# Fitting a nanobody to a dual specificity phosphatase domain

The target is a dual specificity phosphatase catalytic domain-containing protein from Neopterygii, possibly just one domain of it: MGNGVNKVLPGLYLGNFKDARDREQLARHNITHILSIHDSAAPLLQEMTYLCIPAADLPTQNLTQYFKESISFMHESRLKGEGCLVHCTGHG

The starting nanobody (VHH) is: QVQLQESGGGLVQAGGSLRLSCVASGRTFSLFLTVWFRQAPGKERKFVAAILAEETGAAESVKGRFTISRDNAKNTVHLQMNSLKPEDTAVYYCHSIDFPRGKHYWGKGTQVTVSS

Predicted starting complex, target first:
């Protein structure tokens, strides 16, 4: 992704780990929610709302629950007219 | 290991249509959030279209001409490309995020060439 986050749906952005730490870019896009998908995912920026999904390779782990949580989280910011960034950092 | 495989590219005249497919192989996973990107020679990779569950979006340059869809039974995402223009010429890549595993995958790409 050549130059930062990509707006993939209204209020939904896809990016990488650098994008998730780039306060200026996040502010420019009115991103207030970060969905972090990583085996050591944790909140990083104090001003952001996080949903952290562990990178677990478990065949029957709560797939439906994670999908529902992810949808609700992304929808929450979009209902407010704000943005959500989705990123995965680290893949084995 | 999971792999994404794009197919359906080729050479087509302006005004024609192509249907791209992105198929996941290996372990079962969801193509829940899947995005098509394209990259013309010497250009940055650019967003084309995305599907999240049942919600879809497309770049303004292709809105109304390209439609993204998902067939969960076949674990496949499609990009229907109509009214193709020479500027649509690029390598098209699918990119999918597997929320339960916290992983994301890229395909190898499929070439689309639209002749004038």
């Amino acid at each position: 992704m050549g130059n930062g986050v990509n707006k993939v749906l209204p209020g939904l952005y896809l990016g990488n780990f650098k994008d998730a730490r780039d306060r200026e870019q996040l502010a420019r896009h009115n991103i207030t929610h970060i969905l972090s998908i990583h085996d050591s995912a944790a909140p990083l920026l104090q001003e952001m709302t996080y949903l952290c999904i562990p990178a677990a390779d478990l065949p029957t782990q709560n797939l439906t629950q994670y999908f529902k949580e992810s949808i609700s989280f992304m929808h929450e910011s979009r209902l407010k007219g704000e943005g959500c960034l989705v990123h995965c950092t680290g893949h084995g | 290991q999971v792999q994404l495989q794009e197919s359906g590219g080729g050479l087509v005249q302006a005004g024609g249509s192509l249907r791209l497919s992105c198929v996941a192989s290996g372990r079962t996973f969801s193509l829940f959030l899947t995005v098509w990107f394209r990259q013309a020679p010497g250009k940055e990779r650019k967003f084309v279209a995305a599907i999240l569950a049942e919600e879809t979006g497309a770049a303004e340059s292709v809105k109304g001409r390209f439609t993204i869809s998902r067939d969960n039974a076949k674990n496949t995402v499609h990009l229907q490309m109509n009214s193709l223009k020479p500027e649509d010429t690029a390598v098209y890549y699918c990119h999918s995020i597997d929320f339960p595993r916290g992983k994301h995958y890229w395909g190898k790409g499929t070439q689309v060439t639209v002749s004038s």

The site is mostly hydrophobic. It combines the target's strand residues V8, L9, L14, L35, I37 and C88 with helical L63, F67, I71 and M74, while target D57 and R78 supply charges. All three of the nanobody's CDR loops and some of its framework make contact.

Every structure and outcome here is a computational prediction, and none has been tested experimentally. Numbering runs sequentially along each chain rather than following an antibody scheme, and residues belong to the binder unless marked as the target's. Each variant is built on and compared with the baseline, meaning the best design so far.

## CDR1 and CDR2 beside the helix

The first variant combines F29I, L31D, T34V and A53L, and it outperforms the start in silico. A53 only grazes target I71, whereas the longer L53 packs against target F67. D31 also meets that ring, where L31 had no steady partner. Positions 29 and 34 stay off the target, while the framework gains contacts with target N3, N6 and L14. Better coverage of target F67 is a plausible explanation, though no single edit can take the credit. All four enter the baseline.

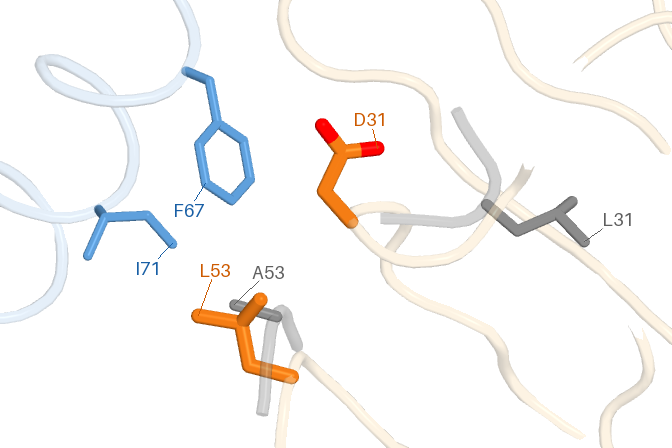
A53L and L31D near target F67 and I71, with old side chains in gray, new ones in orange and target residues in blue. Only one of the repeated predictions is pictured each time, with dashes for its possible hydrogen bonds; the text follows the consensus of the predictions, so the two can differ.

## CDR3 and the target's strands and loops

K103R ranks about level with the baseline. The lysine's hydrogen bond to the backbone of target A55 gives way to glancing contacts, while H104 gains a hydrogen bond to the backbone of target T89. The two changes may cancel out, and K103 stays.

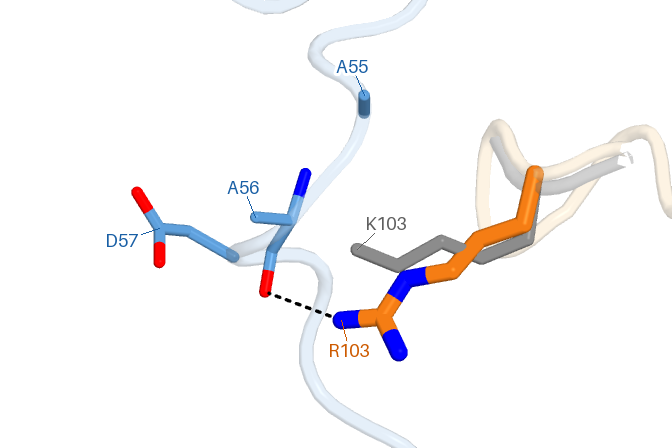
K103R beside target A55, A56 and D57.

Together, D31N, G57R, I97P and R101K rank far lower. In the baseline, D31 rests on target F67, I97 on target L14 and C88, and R101 on target L63, while G57 skims target V8 and L9. The variant cannot be placed reliably, so there are no new contacts to interpret. Proline might distort CDR3, or arginine might crowd the strand, but both are guesses.

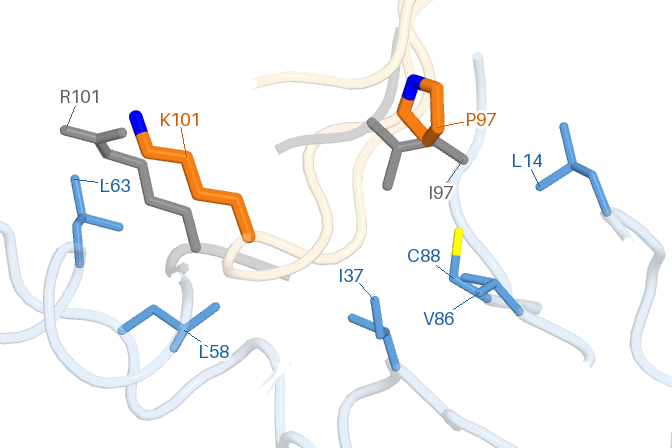
R101K and I97P with target L14, L58, L63 and C88.

A50N alone is predicted to impair binding severely. The alanine methyl sits against target V8, and with asparagine there, no dependable binding arrangement emerges. This suggests a snug, nonpolar spot with little tolerance for a larger, polar amide. A50 is retained.

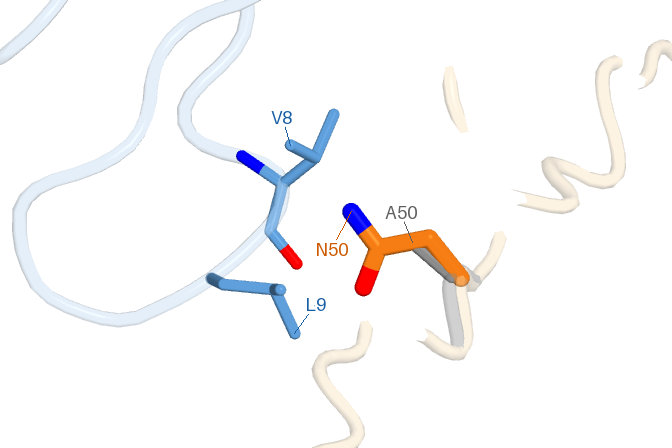
A50N near target V8 and L9, with the variant superimposed on the baseline pose.

With R101L, predicted affinity decreases. Leucine keeps arginine's contact with target L63 and adds target L58, which looks like a good hydrophobic match. Elsewhere, however, F37 loses target L14, I97 loses target C88, and E44 loses its hydrogen bond to target N3. The local gain may come at the expense of the wider fit, and the edit is dropped.

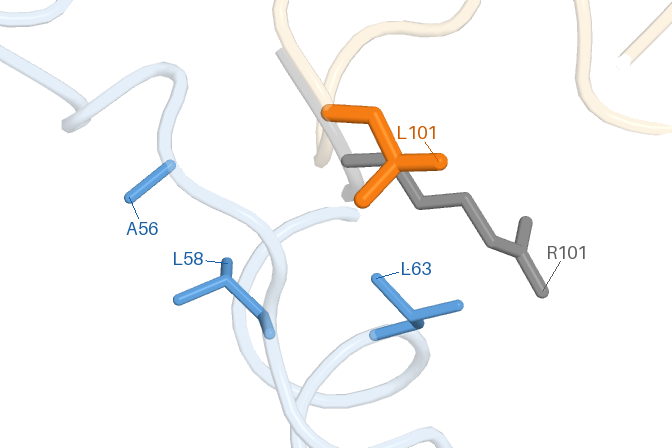
R101L alongside target A56, L58 and L63.

## The helical face and the loop around target D57

The D31F variant is predicted to bind more tightly. Both side chains contact target F67, but a phenyl ring probably suits that aromatic surface better than a carboxylate, which is costly to shield from water. L52 now reaches target F67 too, and R101 gains a backbone-to-backbone hydrogen bond with target A56. F31 joins the baseline.

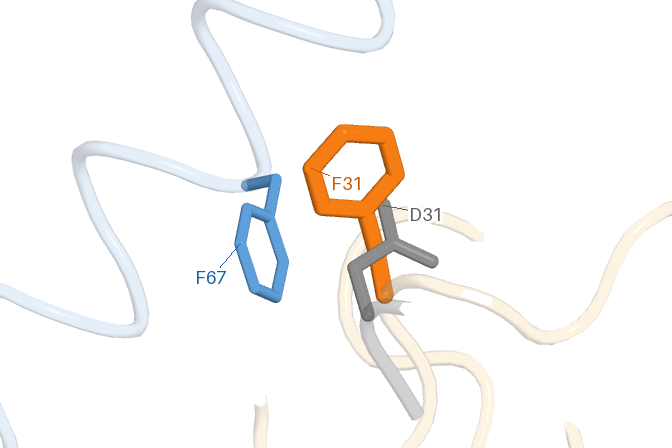
D31F next to target F67.

A variant carrying L52V, H95I, R101P and Y105K underperforms in silico. The shorter V52 keeps target L9 but loses target F67 and I71. P101 lies against target I37 and A55, giving up arginine's packing with target L58 and L63 and the backbone bond to target A56. Positions 95 and 105 make little contact either way. F32 moves onto the helix, but F31 leaves target F67 and F99 leaves target L35. The losses seem to outweigh the gains, and the baseline stands.

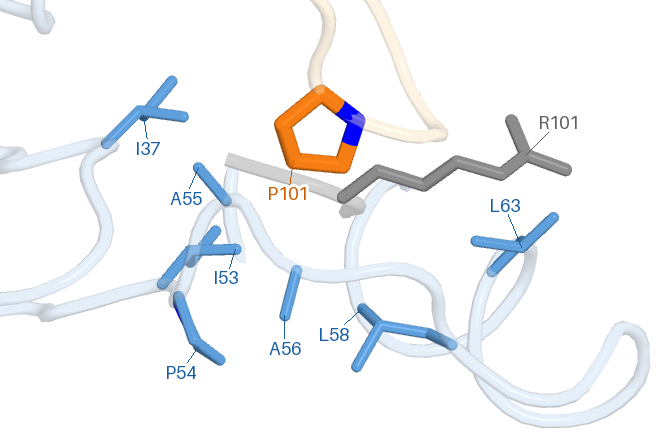
R101P among target I37, A55, A56, L58 and L63.

K103R, now on the F31 background, leaves predicted affinity essentially unchanged. Arginine trades lysine's packing against target A55 and G92 for a salt bridge with target D57, and H104 again bonds to the backbone of target T89. A new salt bridge need not be a net gain when it replaces other contacts. Lysine is kept.

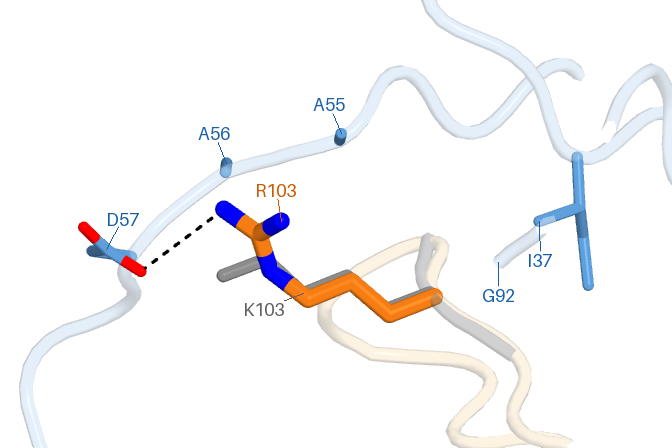
K103R with target A55, D57 and G92.

The combination of E55F, H95L, P100S and G102Y ranks lower. Where glycine made only light contact, Y102 packs against target I37, I53, L58 and Y66 and hydrogen bonds to target S70 and the Y66 backbone. Meanwhile, F55 forfeits the salt bridge to target R78, S100 loses proline's contacts with target Y66 and F67, and L52 comes off the helix. Position 95 remains marginal. Whatever tyrosine contributes, it apparently cannot cover these costs, so the set is discarded.

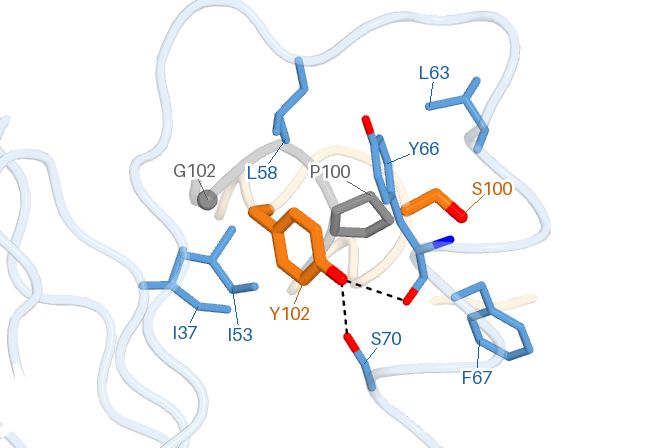
G102Y and P100S near target I37, I53, L63, Y66, F67 and S70.

R27S increases predicted affinity. It removes a salt bridge with target D57, and serine makes no lasting contact in its place. F31, however, extends its packing to target L63 and T64. One reading is that releasing the salt bridge lets CDR1 settle more fully against the helix. S27 is carried forward.

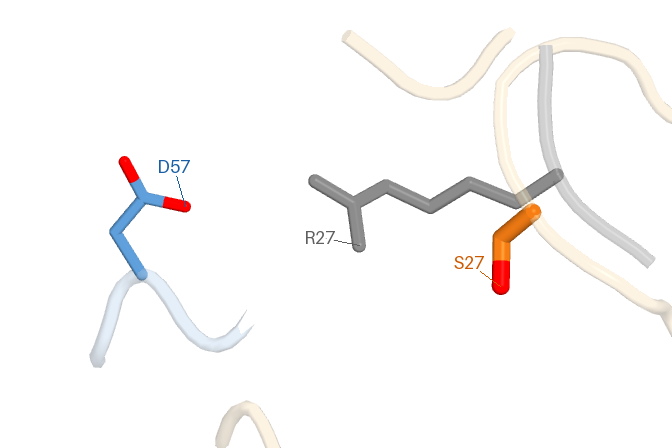
R27S and target D57.

## The hydrophobic surface beneath CDR2 and CDR3

The G102I variant is predicted to bind more weakly. Isoleucine packs against target I37, H38, I53 and A55, which glycine merely brushes. Its neighbors give ground, though: R101 loses target L58 and the backbone bond to target A56, and K103 loses target A55. The branched side chain may displace the loop or restrict a conformation that glycine allows. G102 stays.

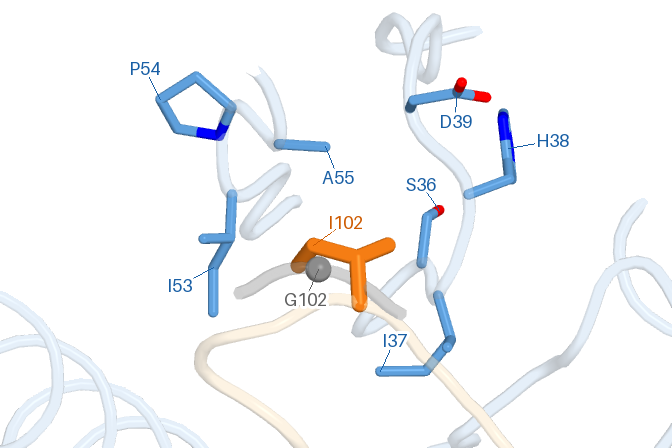
G102I beside target I37, H38, I53 and A55.

L53F, G57S, F99S and G102L together underperform by a wide margin in silico. F99 normally spans target L35, F67, S70, M74 and V86, whereas serine just grazes target I37. Position 53 switches from target F67 to I71, F31 loses its helix contacts, and L102 hardly engages. S57 adds a hydrogen bond to the backbone of target V8, and F32 gains helix packing, without rescuing the variant. Removing the F99 ring is a likely cause, although it is not isolated here. None of these edits is kept.

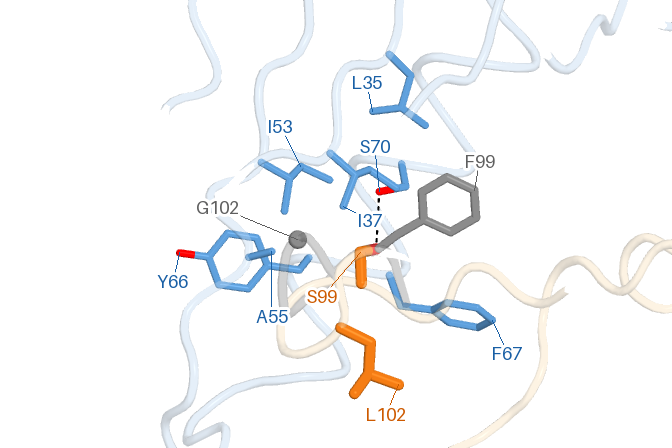
F99S and G102L with target L35, I37, A55, F67 and S70.

Predicted affinity decreases sharply with F31V, A50I, R101N and G102S. These replace F31 on the helix, A50 against target V8, R101 along target A56, L58 and L63, and the lightly contacting G102. No trustworthy pose results, so the contacts cannot identify the cause. Crowding at position 50 would be consistent with A50N. The baseline is unchanged.

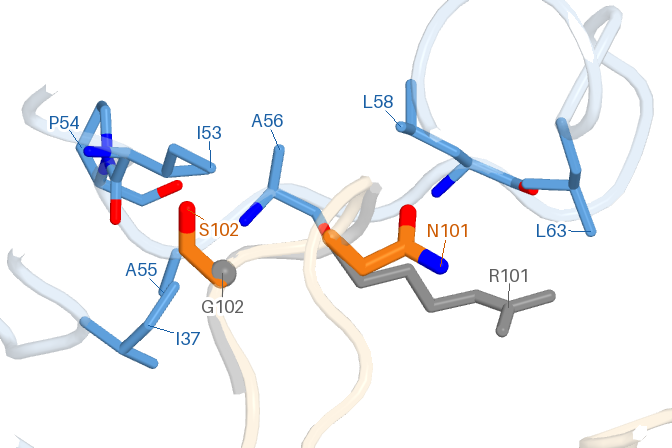
R101N and G102S near target A55, A56, L58 and L63, with the variant overlaid on the baseline pose.

The variant with A50L, L52M, E55Y and R101K ranks far lower and is set aside. Its placement is also uncertain. The original CDR2 residues cover target V8, L9, F67 and M74 and pair with target R78, a salt bridge that tyrosine cannot form. Position 50 has again grown, which hints that size matters there even for nonpolar residues, though the accompanying edits could also be responsible.

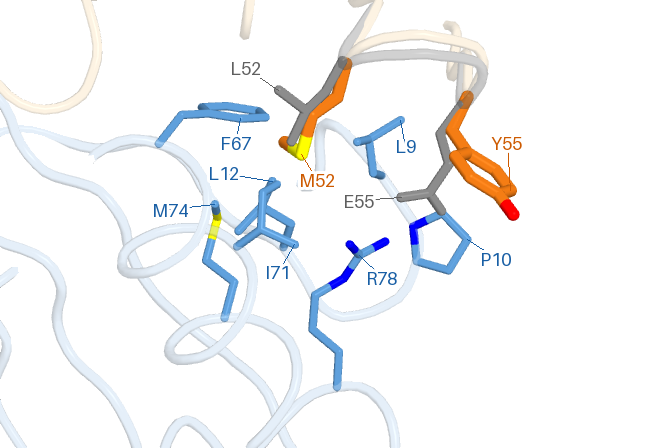
L52M and E55Y near target L9, F67, M74 and R78, with the variant placed on the baseline pose.

Combining F31S, G57S, I97G and F99A is predicted to impair binding greatly. S31 scarcely reaches target F67, G97 retains only faint contact with the strands, and A99 loses the ring's reach across strand and helix. The nanobody shifts, with S57 bonding to the backbone of target V8 and F32 taking up helix contacts. Stripping out so much hydrophobic bulk probably leaves the site poorly filled, and the baseline holds.

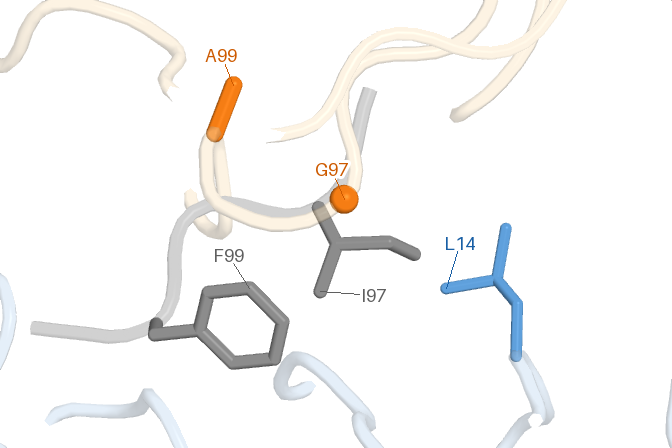
F99A and I97G near target L14, with the baseline binder superimposed on the variant's pose.

With L52P, P100G, R101N and Y105Q, the design ranks far below the baseline. P52 touches target F67 and I71 but loses target L9 and M74. G100 gives up proline's packing on the helix, N101 lacks the backbone bond to target A56, and position 105 remains out of contact. The pose moves, separating A50 from target V8 and F37 from target L14. Adding a proline to one loop and removing one from another may reshape both. These edits are not adopted.

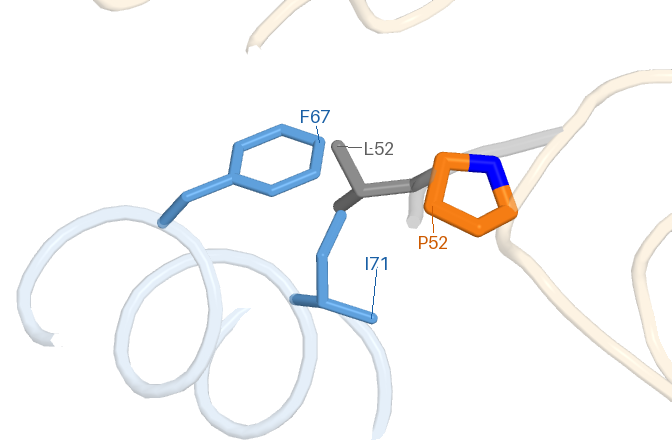
L52P near target F67 and I71, with the baseline binder overlaid on the variant's pose.

## The whole interface

The best design overall is the baseline reached with R27S. It carries R27S, F29I, L31F, T34V and A53L relative to the start, ranks far higher than that design, and has a confidently predicted interface.

Its sequence is: QVQLQESGGGLVQAGGSLRLSCVASGSTISFFLVVWFRQAPGKERKFVAAILLEETGAAESVKGRFTISRDNAKNTVHLQMNSLKPEDTAVYYCHSIDFPRGKHYWGKGTQVTVSS

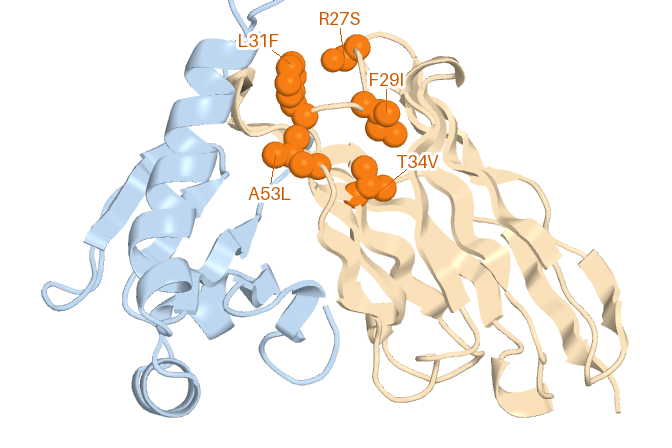
The final complex, with the target in pale blue, the binder in pale orange and side chains that differ from the start as orange spheres.

The predictions favor hydrophobic coverage of the helix around target F67, with an aromatic residue at binder position 31, leucines at 52 and 53, and proline at 100. Large nonpolar side chains at 97 and 99 cover the adjoining strands, and framework F37 and F47 extend the interface toward the target's N terminus. The favored polar contacts include E55 with target R78 and the R101 backbone with target A56. Single edits support F31, S27, A50, R101 and G102 over the alternatives tested alone, while the other preferences rest on contacts or grouped edits.

The predictions also favor keeping positions 50 and 102 small, and serine over arginine at 27. Lysine and arginine fare alike at 103. They argue against shrinking the hydrophobic anchors together, and against gaining a local contact at the cost of the surrounding fit.